Nanobody variants against translation initiation factor 1A

The starting design was a 125-residue nanobody that sat with all three CDR loops against translation initiation factor 1A from Methanobacteriales. All structures and binding changes described here were computed, not measured.

Target sequence: MKKSNNKNNHKNNHNNNQGGENIRVRSPRRGEIPGVVEQILGHGKLKVRCNDKQIRLCRIPGKMKKRIWIREGDVVLVKPWDFQSDEKADVIWRYTRTEANYLERRGFLKI

Starting design: EVQLVESGGGLVQPGGSLRLSCAASGFTFRAYSMSWVRQAPGKGLEWIGRIGIIGGTYYNPSLKSLVTISRDNSKNTLYLQMNSLRAEDTATYYCARVLYLDSDDPDDLDGLEYWGQGTTVTVSS

The two are predicted to dock like this:
Amino acid sequence: MKKSNNKNNHKNNHNNNQGGENIRVRSPRRGEIPGVVEQILGHGKLKVRCNDKQIRLCRIPGKMKKRIWIREGDVVLVKPWDFQSDEKADVIWRYTRTEANYLERRGFLKI
Amino acid sequence: EVQLVESGGGLVQPGGSLRLSCAASGFTFRAYSMSWVRQAPGKGLEWIGRIGIIGGTYYNPSLKSLVTISRDNSKNTLYLQMNSLRAEDTATYYCARVLYLDSDDPDDLDGLEYWGQGTTVTVSS
């Protein structure tokens, strides 16, 4: 397990972002959970296996469906609904392969 | 239904090499981390290593120099390459699907599910 999180002396200092390892990865916020797309169900619906061990039926919001193609094996960020939060969520972000690699190396994927 | 089938075991001389395969079906293979585990006769289970969804590999430190894990998502197949085999590497080798990773003990076997039936490797002259 790697320990060098953020490698930053930190501080508001920007380096050129050449490797995509800096702050370019959309971090989960309160109520947001990473997961992996286990199955495409059609009609903008997905089965997502989430970091908290729940498998959720997730929908892709209409605006996102028009911009983003999501495939099985993609790593996504979901926001569980307030109601049925263990069972349902919305997709709010799809990680690129580089971003997903970052999440895996830093231990953010617990699945 | 989820199935994992190991193959490639057999008799090998000390110092030899062997590649094991684990054929997966019944689930979206590329969406899961996968692990190898072995059990020598009369001994407990020993975690060998894991390969993540994105391809990162993690190994039992005592075995790290002897093994390499890889996967081919287009063939739904997990591999274990073993080199410089010794008599103590005689064991039944299993692949398993990772259900979860315990952040305090990521090689904990409790997070593994759907174990295959195993393939036996015997290292002997």

Numbering runs sequentially along each chain, without an antibody scheme. CDR1 lay across target Glu38, Arg49, Glu72 and Gly73 and reached the terminal Ile111. CDR2 met target Val36 and the helix bearing Glu104, while CDR3 touched target Lys53 and Lys110. Each design was made from the incumbent, the best so far, and compared with it.

The first replacement, Gly56Leu, changed a CDR2 glycine whose backbone hydrogen-bonded to target Glu104. With it, the binder was predicted to rank alongside the incumbent, which stayed. Leucine rested against Glu104, but binder positions 53 and 56 lost their backbone bonds to that residue, so gain and loss may have cancelled.

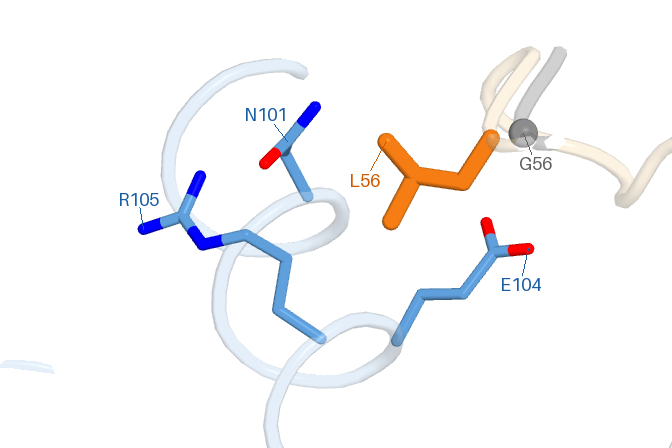
Gly56Leu, with the old residue in gray, the new in orange, and target Asn101, Glu104 and Arg105 in blue. Throughout, dashed lines are the polar contacts of just the one model drawn; a bond that most other predictions lack is treated as absent in the text.

Gly56Ser put a small polar side chain at the same contact. It pushed predicted binding upward and was carried forward. Serine kept the backbone bond to target Glu104 and added packing and a side-chain hydrogen bond, while binder Gly55 gained a backbone bond there too. A hydroxyl probably suited the carboxylate without crowding the loop.

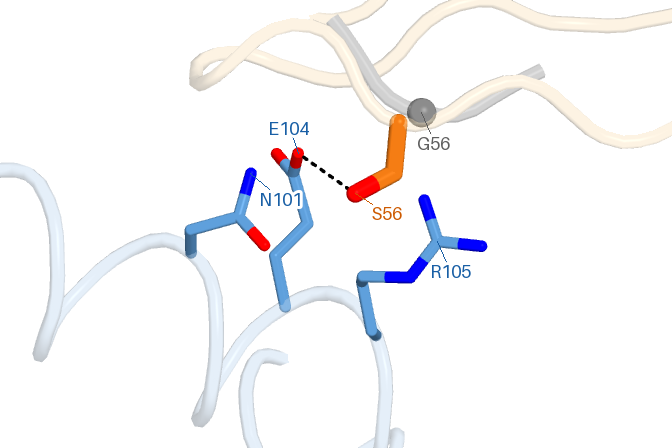
Gly56Ser beside target Asn101, Glu104 and Arg105.

Ala31Trp enlarged a CDR1 residue whose backbone hydrogen-bonded to target Arg49. According to the model, it greatly diminished binding. The binder could no longer be placed reliably, perhaps because an indole needed more room than this close approach allowed.

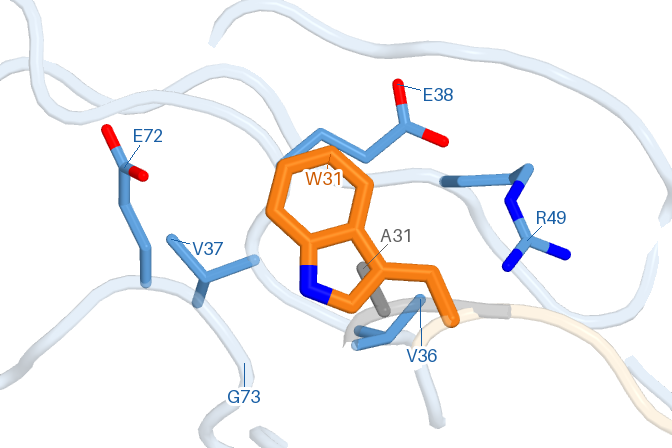
Ala31Trp among target Val36, Glu38, Arg49 and Glu72.

Ala31Trp+Ile54Gln also changed a CDR2 isoleucine that lay against target Ala100, Asn101 and Glu104. Engagement with the target was expected to be severely impaired. No dependable pose emerged, and since tryptophan alone had done the same, the glutamine could not be judged.

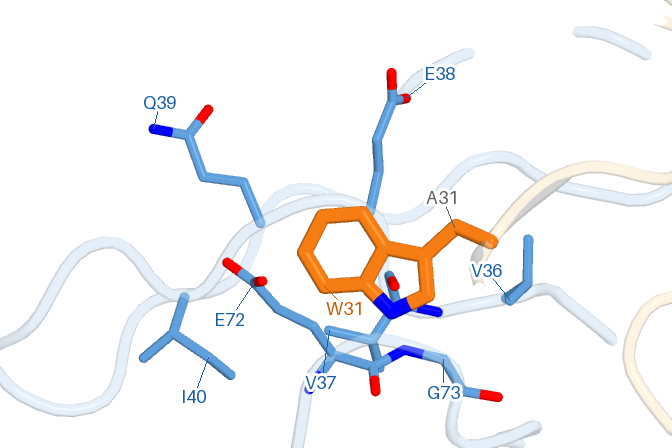
Ala31Trp, laid onto the earlier design's pose, near target Glu38, Gln39 and Glu72.

Gly55Phe+Tyr100Asp replaced the CDR2 glycine bonded to target Glu104 and the CDR3 tyrosine resting on target Lys53. The pair ranked far below the incumbent in predicted binding. Its placement was uncertain. Phenylalanine may have crowded the loop, or aspartate may have sacrificed useful packing despite a charge complementary to lysine.

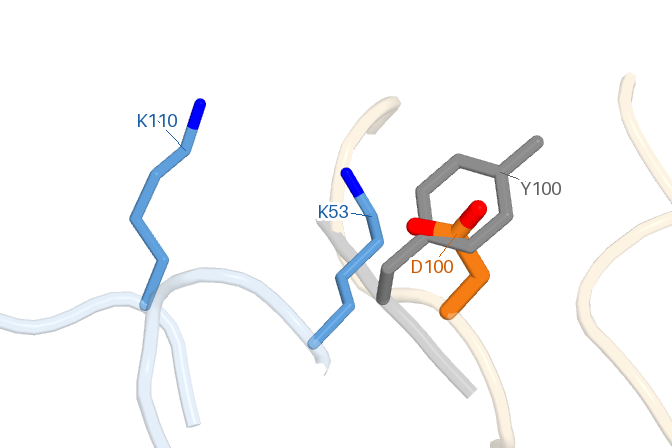
Tyr100Asp with target Lys53 and Lys110.

Tyr100Arg changed only the residue touching target Lys53. Computed binding barely moved, and the tyrosine was retained. Arginine found no lasting contact, binder Ser33 and Leu101 lost their bonds to the target's tail, and binder Arg30 came near the like-charged target Arg71. The contacts did not explain why this was tolerated.

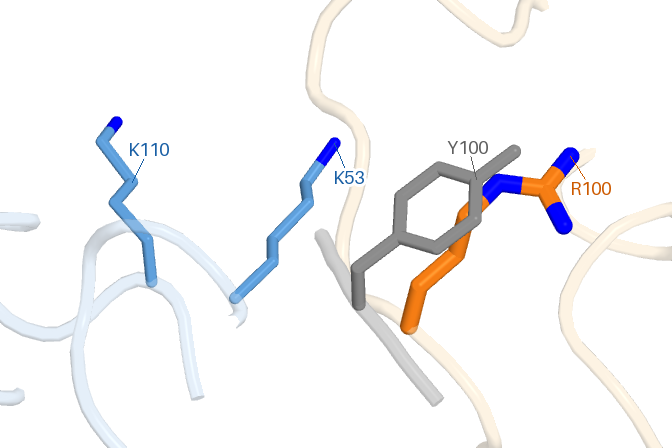
Tyr100Arg with target Lys53 and Lys110.

Tyr32Met+Ser33Gly altered two CDR1 residues. The tyrosine had hydrogen-bonded to target Glu38 and leaned on both Glu38 and Arg49, while the serine had bonded to the backbone of target Ile111. The model indicated much weaker binding. It settled on no clear pose, plausibly because two anchoring hydroxyls disappeared together.

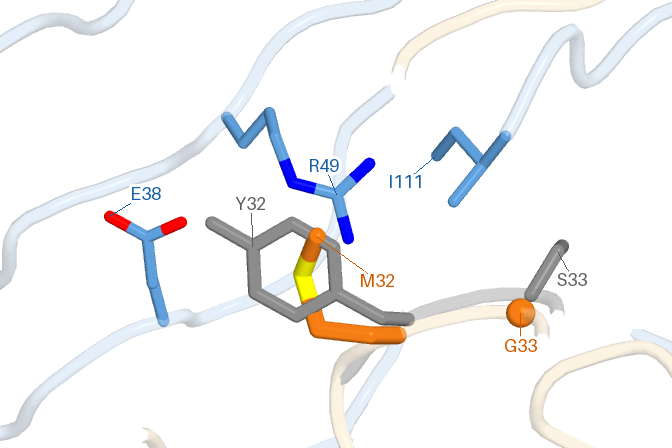
Tyr32Met+Ser33Gly with target Glu38, Arg49 and Ile111.

Ser56Lys replaced the serine that held target Glu104 through both backbone and side chain. With lysine, predicted engagement was badly impaired. No trustworthy pose remained, although a salt bridge might have seemed possible. Since leucine had been tolerated in place of glycine, lysine's extra reach or its charge near target Arg105 was a likelier cause than bulk alone.

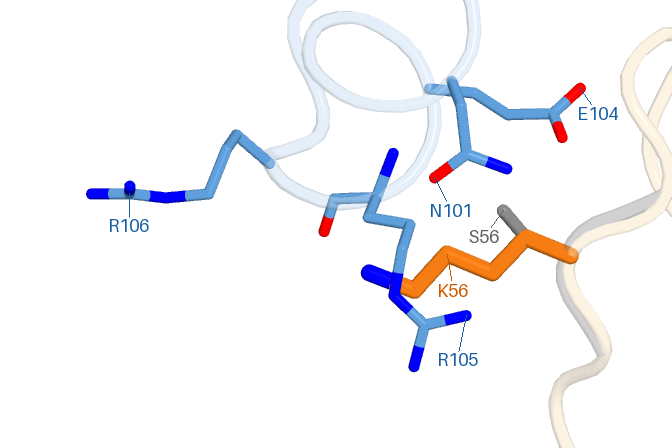
Ser56Lys, laid onto the earlier design's pose, near target Glu104, Arg105 and Arg106.

Arg30Met+Ile54Asn changed the CDR1 arginine lying on target Glu72 and Gly73, along with the isoleucine on the target helix. The modelled binder fell far below the incumbent. Its contacts could not be assigned with confidence. Losing either positive charge near the glutamate or nonpolar packing on the helix could have been responsible.

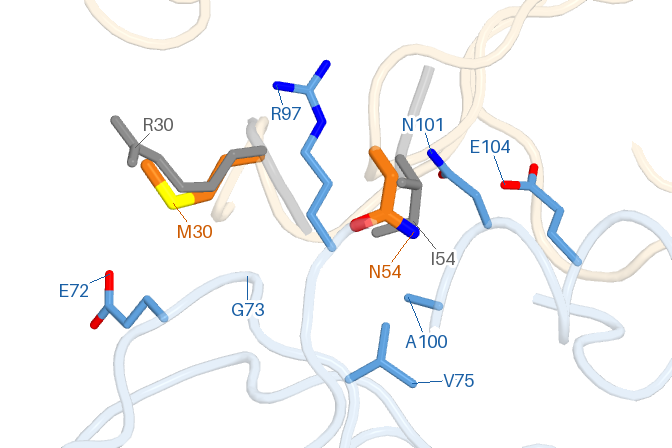
Arg30Met+Ile54Asn with target Glu72, Gly73, Ala100 and Glu104.

Ala31Gln+Ile54Glu replaced the alanine bonded to target Arg49 and the same helix-facing isoleucine. Together they drove predicted binding sharply downward. There was no reliable pose to inspect, but glutamine may have been too large, and glutamate may have been repelled by target Glu104.

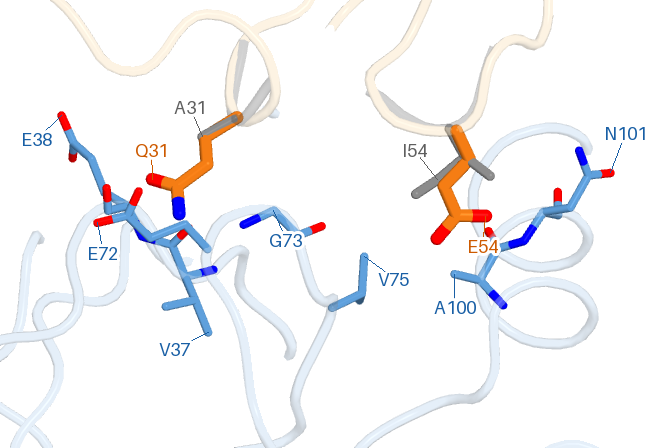
Ala31Gln+Ile54Glu, laid onto the earlier design's pose, near target Glu38, Glu72, Val75 and Ala100.

Tyr58Ala+Leu101Tyr changed a CDR2 tyrosine that hydrogen-bonded to the backbone of target Glu104, and a CDR3 leucine that touched target Lys110 and Ile111 and bonded backbone to backbone with Lys110. By the model's account, binding improved, and both replacements entered the incumbent. Binder Tyr101 kept the leucine's contacts and added a hydrogen bond to the backbone of target Leu109. Binder Ala58 had no persistent contact, and Ile53 stopped touching target Ile111. The added bond was a plausible source of the gain, though neither replacement was tested alone.

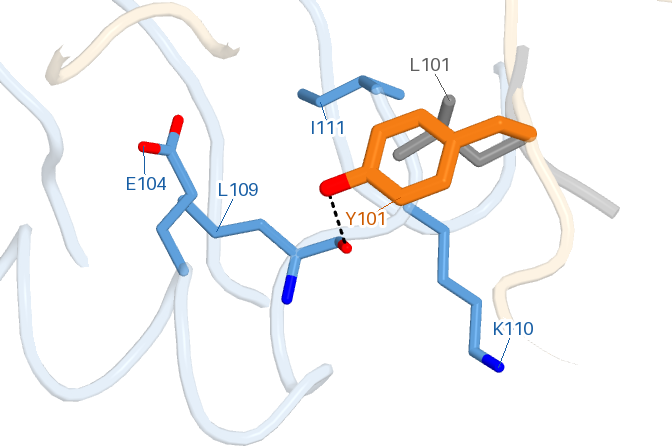
Leu101Tyr beside target Leu109, Lys110 and Ile111.

Tyr32Arg+Ile54Val replaced the tyrosine spanning target Glu38 and Arg49 and shortened the isoleucine, which by then touched target Val75 as well as the helix. Engagement was predicted to suffer. Binder Arg32 formed a salt bridge with Glu38 but lay against the like-charged Arg49, which lost a hydrogen bond to the backbone of binder Leu99. Valine kept the helix contacts without reaching Val75. Either change could have contributed.

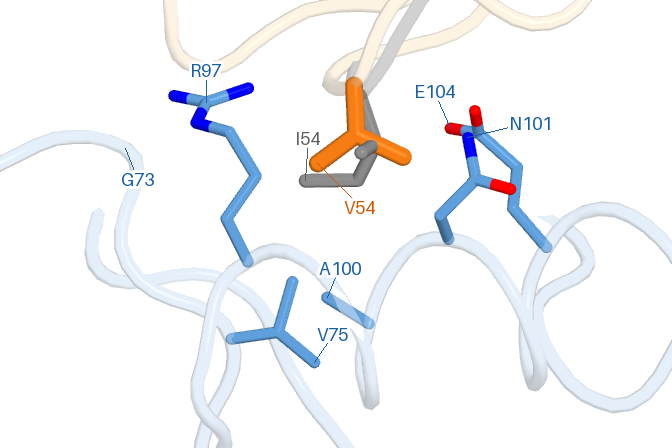
Ile54Val with target Val75, Ala100, Asn101 and Glu104.

Arg30Asp reversed the charge of the residue covering target Glu72 and Gly73. As a predicted binder, this design ranked far below the incumbent. Aspartate only grazed Gly73, probably being both too short to pack and unwelcome beside a glutamate.

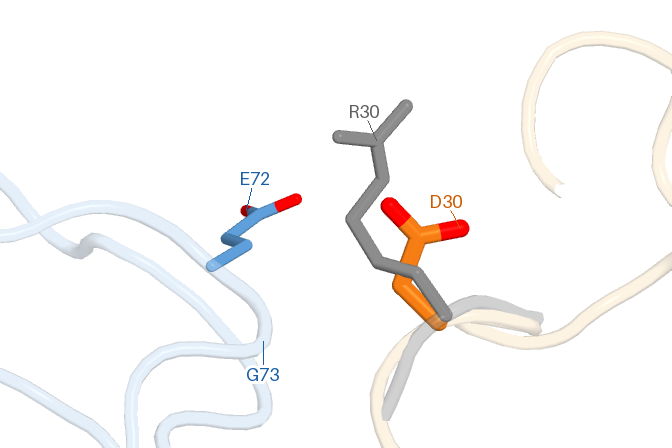
Arg30Asp with target Glu72 and Gly73.

Tyr32Arg was then made alone, again at the contact with target Glu38 and Arg49. It pushed computed binding downward. The salt bridge, the close positive charges and the loss of binder Leu99's bond all recurred. Arginine thus sufficed for a decline without the valine, suggesting that this pair of opposite charges preferred a neutral partner.

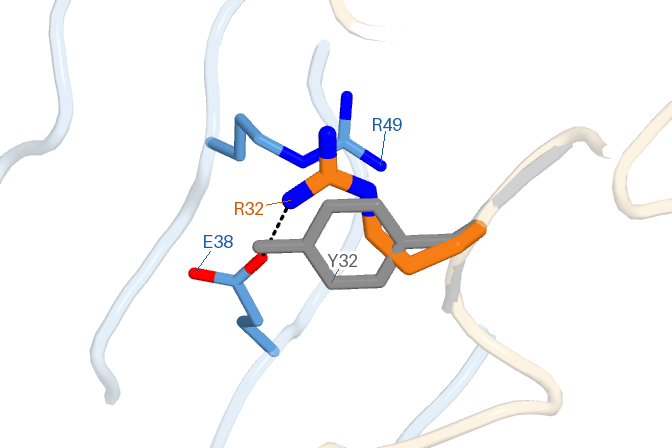
Tyr32Arg with target Glu38 and Arg49.

Asp108Gly+Glu113Asp changed two acidic CDR3 residues, neither in steady contact with the target. The model pointed to greatly enhanced binding, and this design became the incumbent. The new residues made no steady contact either, so the interface did not explain the result. Greater backbone freedom or reduced negative charge might have helped the loop settle, but the two replacements were not separated.

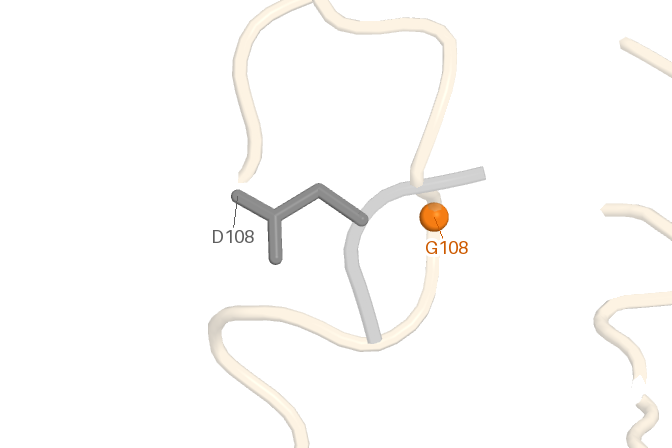
Asp108Gly, with no target residue close enough to be drawn.

Ile53Arg+Ser56Tyr changed two CDR2 residues with backbone bonds to target Glu104. The isoleucine also touched target Val36, and the serine's hydroxyl by then bonded to target Asn101 and Glu104. Expected engagement was heavily impaired. Arginine still touched Val36 and bonded to the backbone of target Gly73, while tyrosine leaned on target Arg105. Binder positions 53, 54 and 56 all lost their bonds to Glu104, Ile54 left target Ala100, and Ser33 lost its bond to target Ile111. The larger side chains probably displaced the loop.

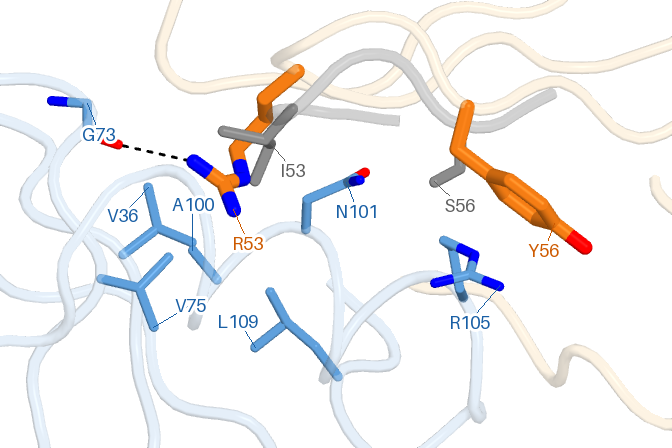
Ile53Arg+Ser56Tyr with target Val36, Gly73, Asn101 and Arg105.

Tyr32Phe+Ser56Lys removed the hydroxyl bonded to target Glu38 and the one bonded to target Asn101 and Glu104. The prediction put this binder far behind the incumbent. Phenylalanine kept the packing without the hydrogen bond. Lysine kept the backbone bond and lay against target Glu104 and Arg105 with no salt bridge, while binder Arg30 approached target Arg71. Lysine's earlier result made it the likelier cause, leaving the cost of phenylalanine unknown.

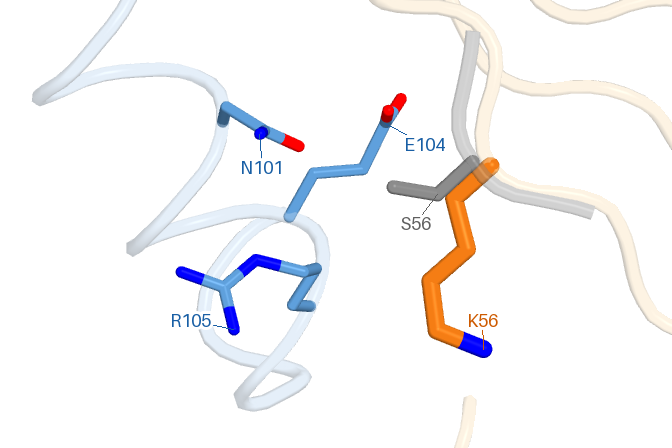
Ser56Lys beside target Asn101, Glu104 and Arg105.

The best design overall carried Gly56Ser+Tyr58Ala+Leu101Tyr+Asp108Gly+Glu113Asp. It had a confidently modelled interface and ranked far above the start in predicted binding.

Final design: EVQLVESGGGLVQPGGSLRLSCAASGFTFRAYSMSWVRQAPGKGLEWIGRIGIIGSTAYNPSLKSLVTISRDNSKNTLYLQMNSLRAEDTATYYCARVLYYDSDDPDGLDGLDYWGQGTTVTVSS

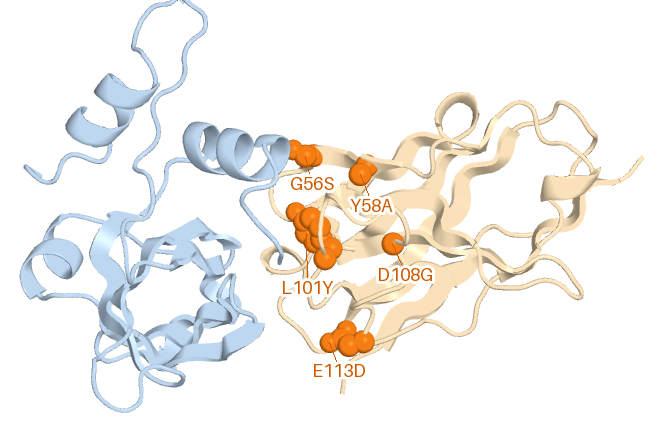
The final complex, with the target in pale blue, the binder in pale orange and side chains differing from the start as orange spheres.

The predictions favored a compact CDR2 whose backbone, from positions 53 to 56, hydrogen-bonded to target Glu104. Isoleucines at 53 and 54 supplied nonpolar packing on target Val36, Val75 and the helix, followed by glycine at 55 and a small hydroxyl at 56. In CDR1 they favored arginine at 30 over target Glu72, a small residue at 31, neutral tyrosine at 32 across target Glu38 and Arg49, and serine at 33 toward target Ile111. In CDR3, tyrosine at 101 held the target's tail and was favored together with alanine at 58, as was the pairing of binder Gly108 and Asp113 outside the contact surface.

The predictions argued against bulk at binder position 31, an acid at 30, arginine at 32 and lysine at 56. Polar replacements at 54 and large ones at 53 or 55 also looked risky, though they appeared only in combinations. On this charged surface, preserving close packing and backbone hydrogen bonds was a better guide to predicted binding than adding an opposite charge.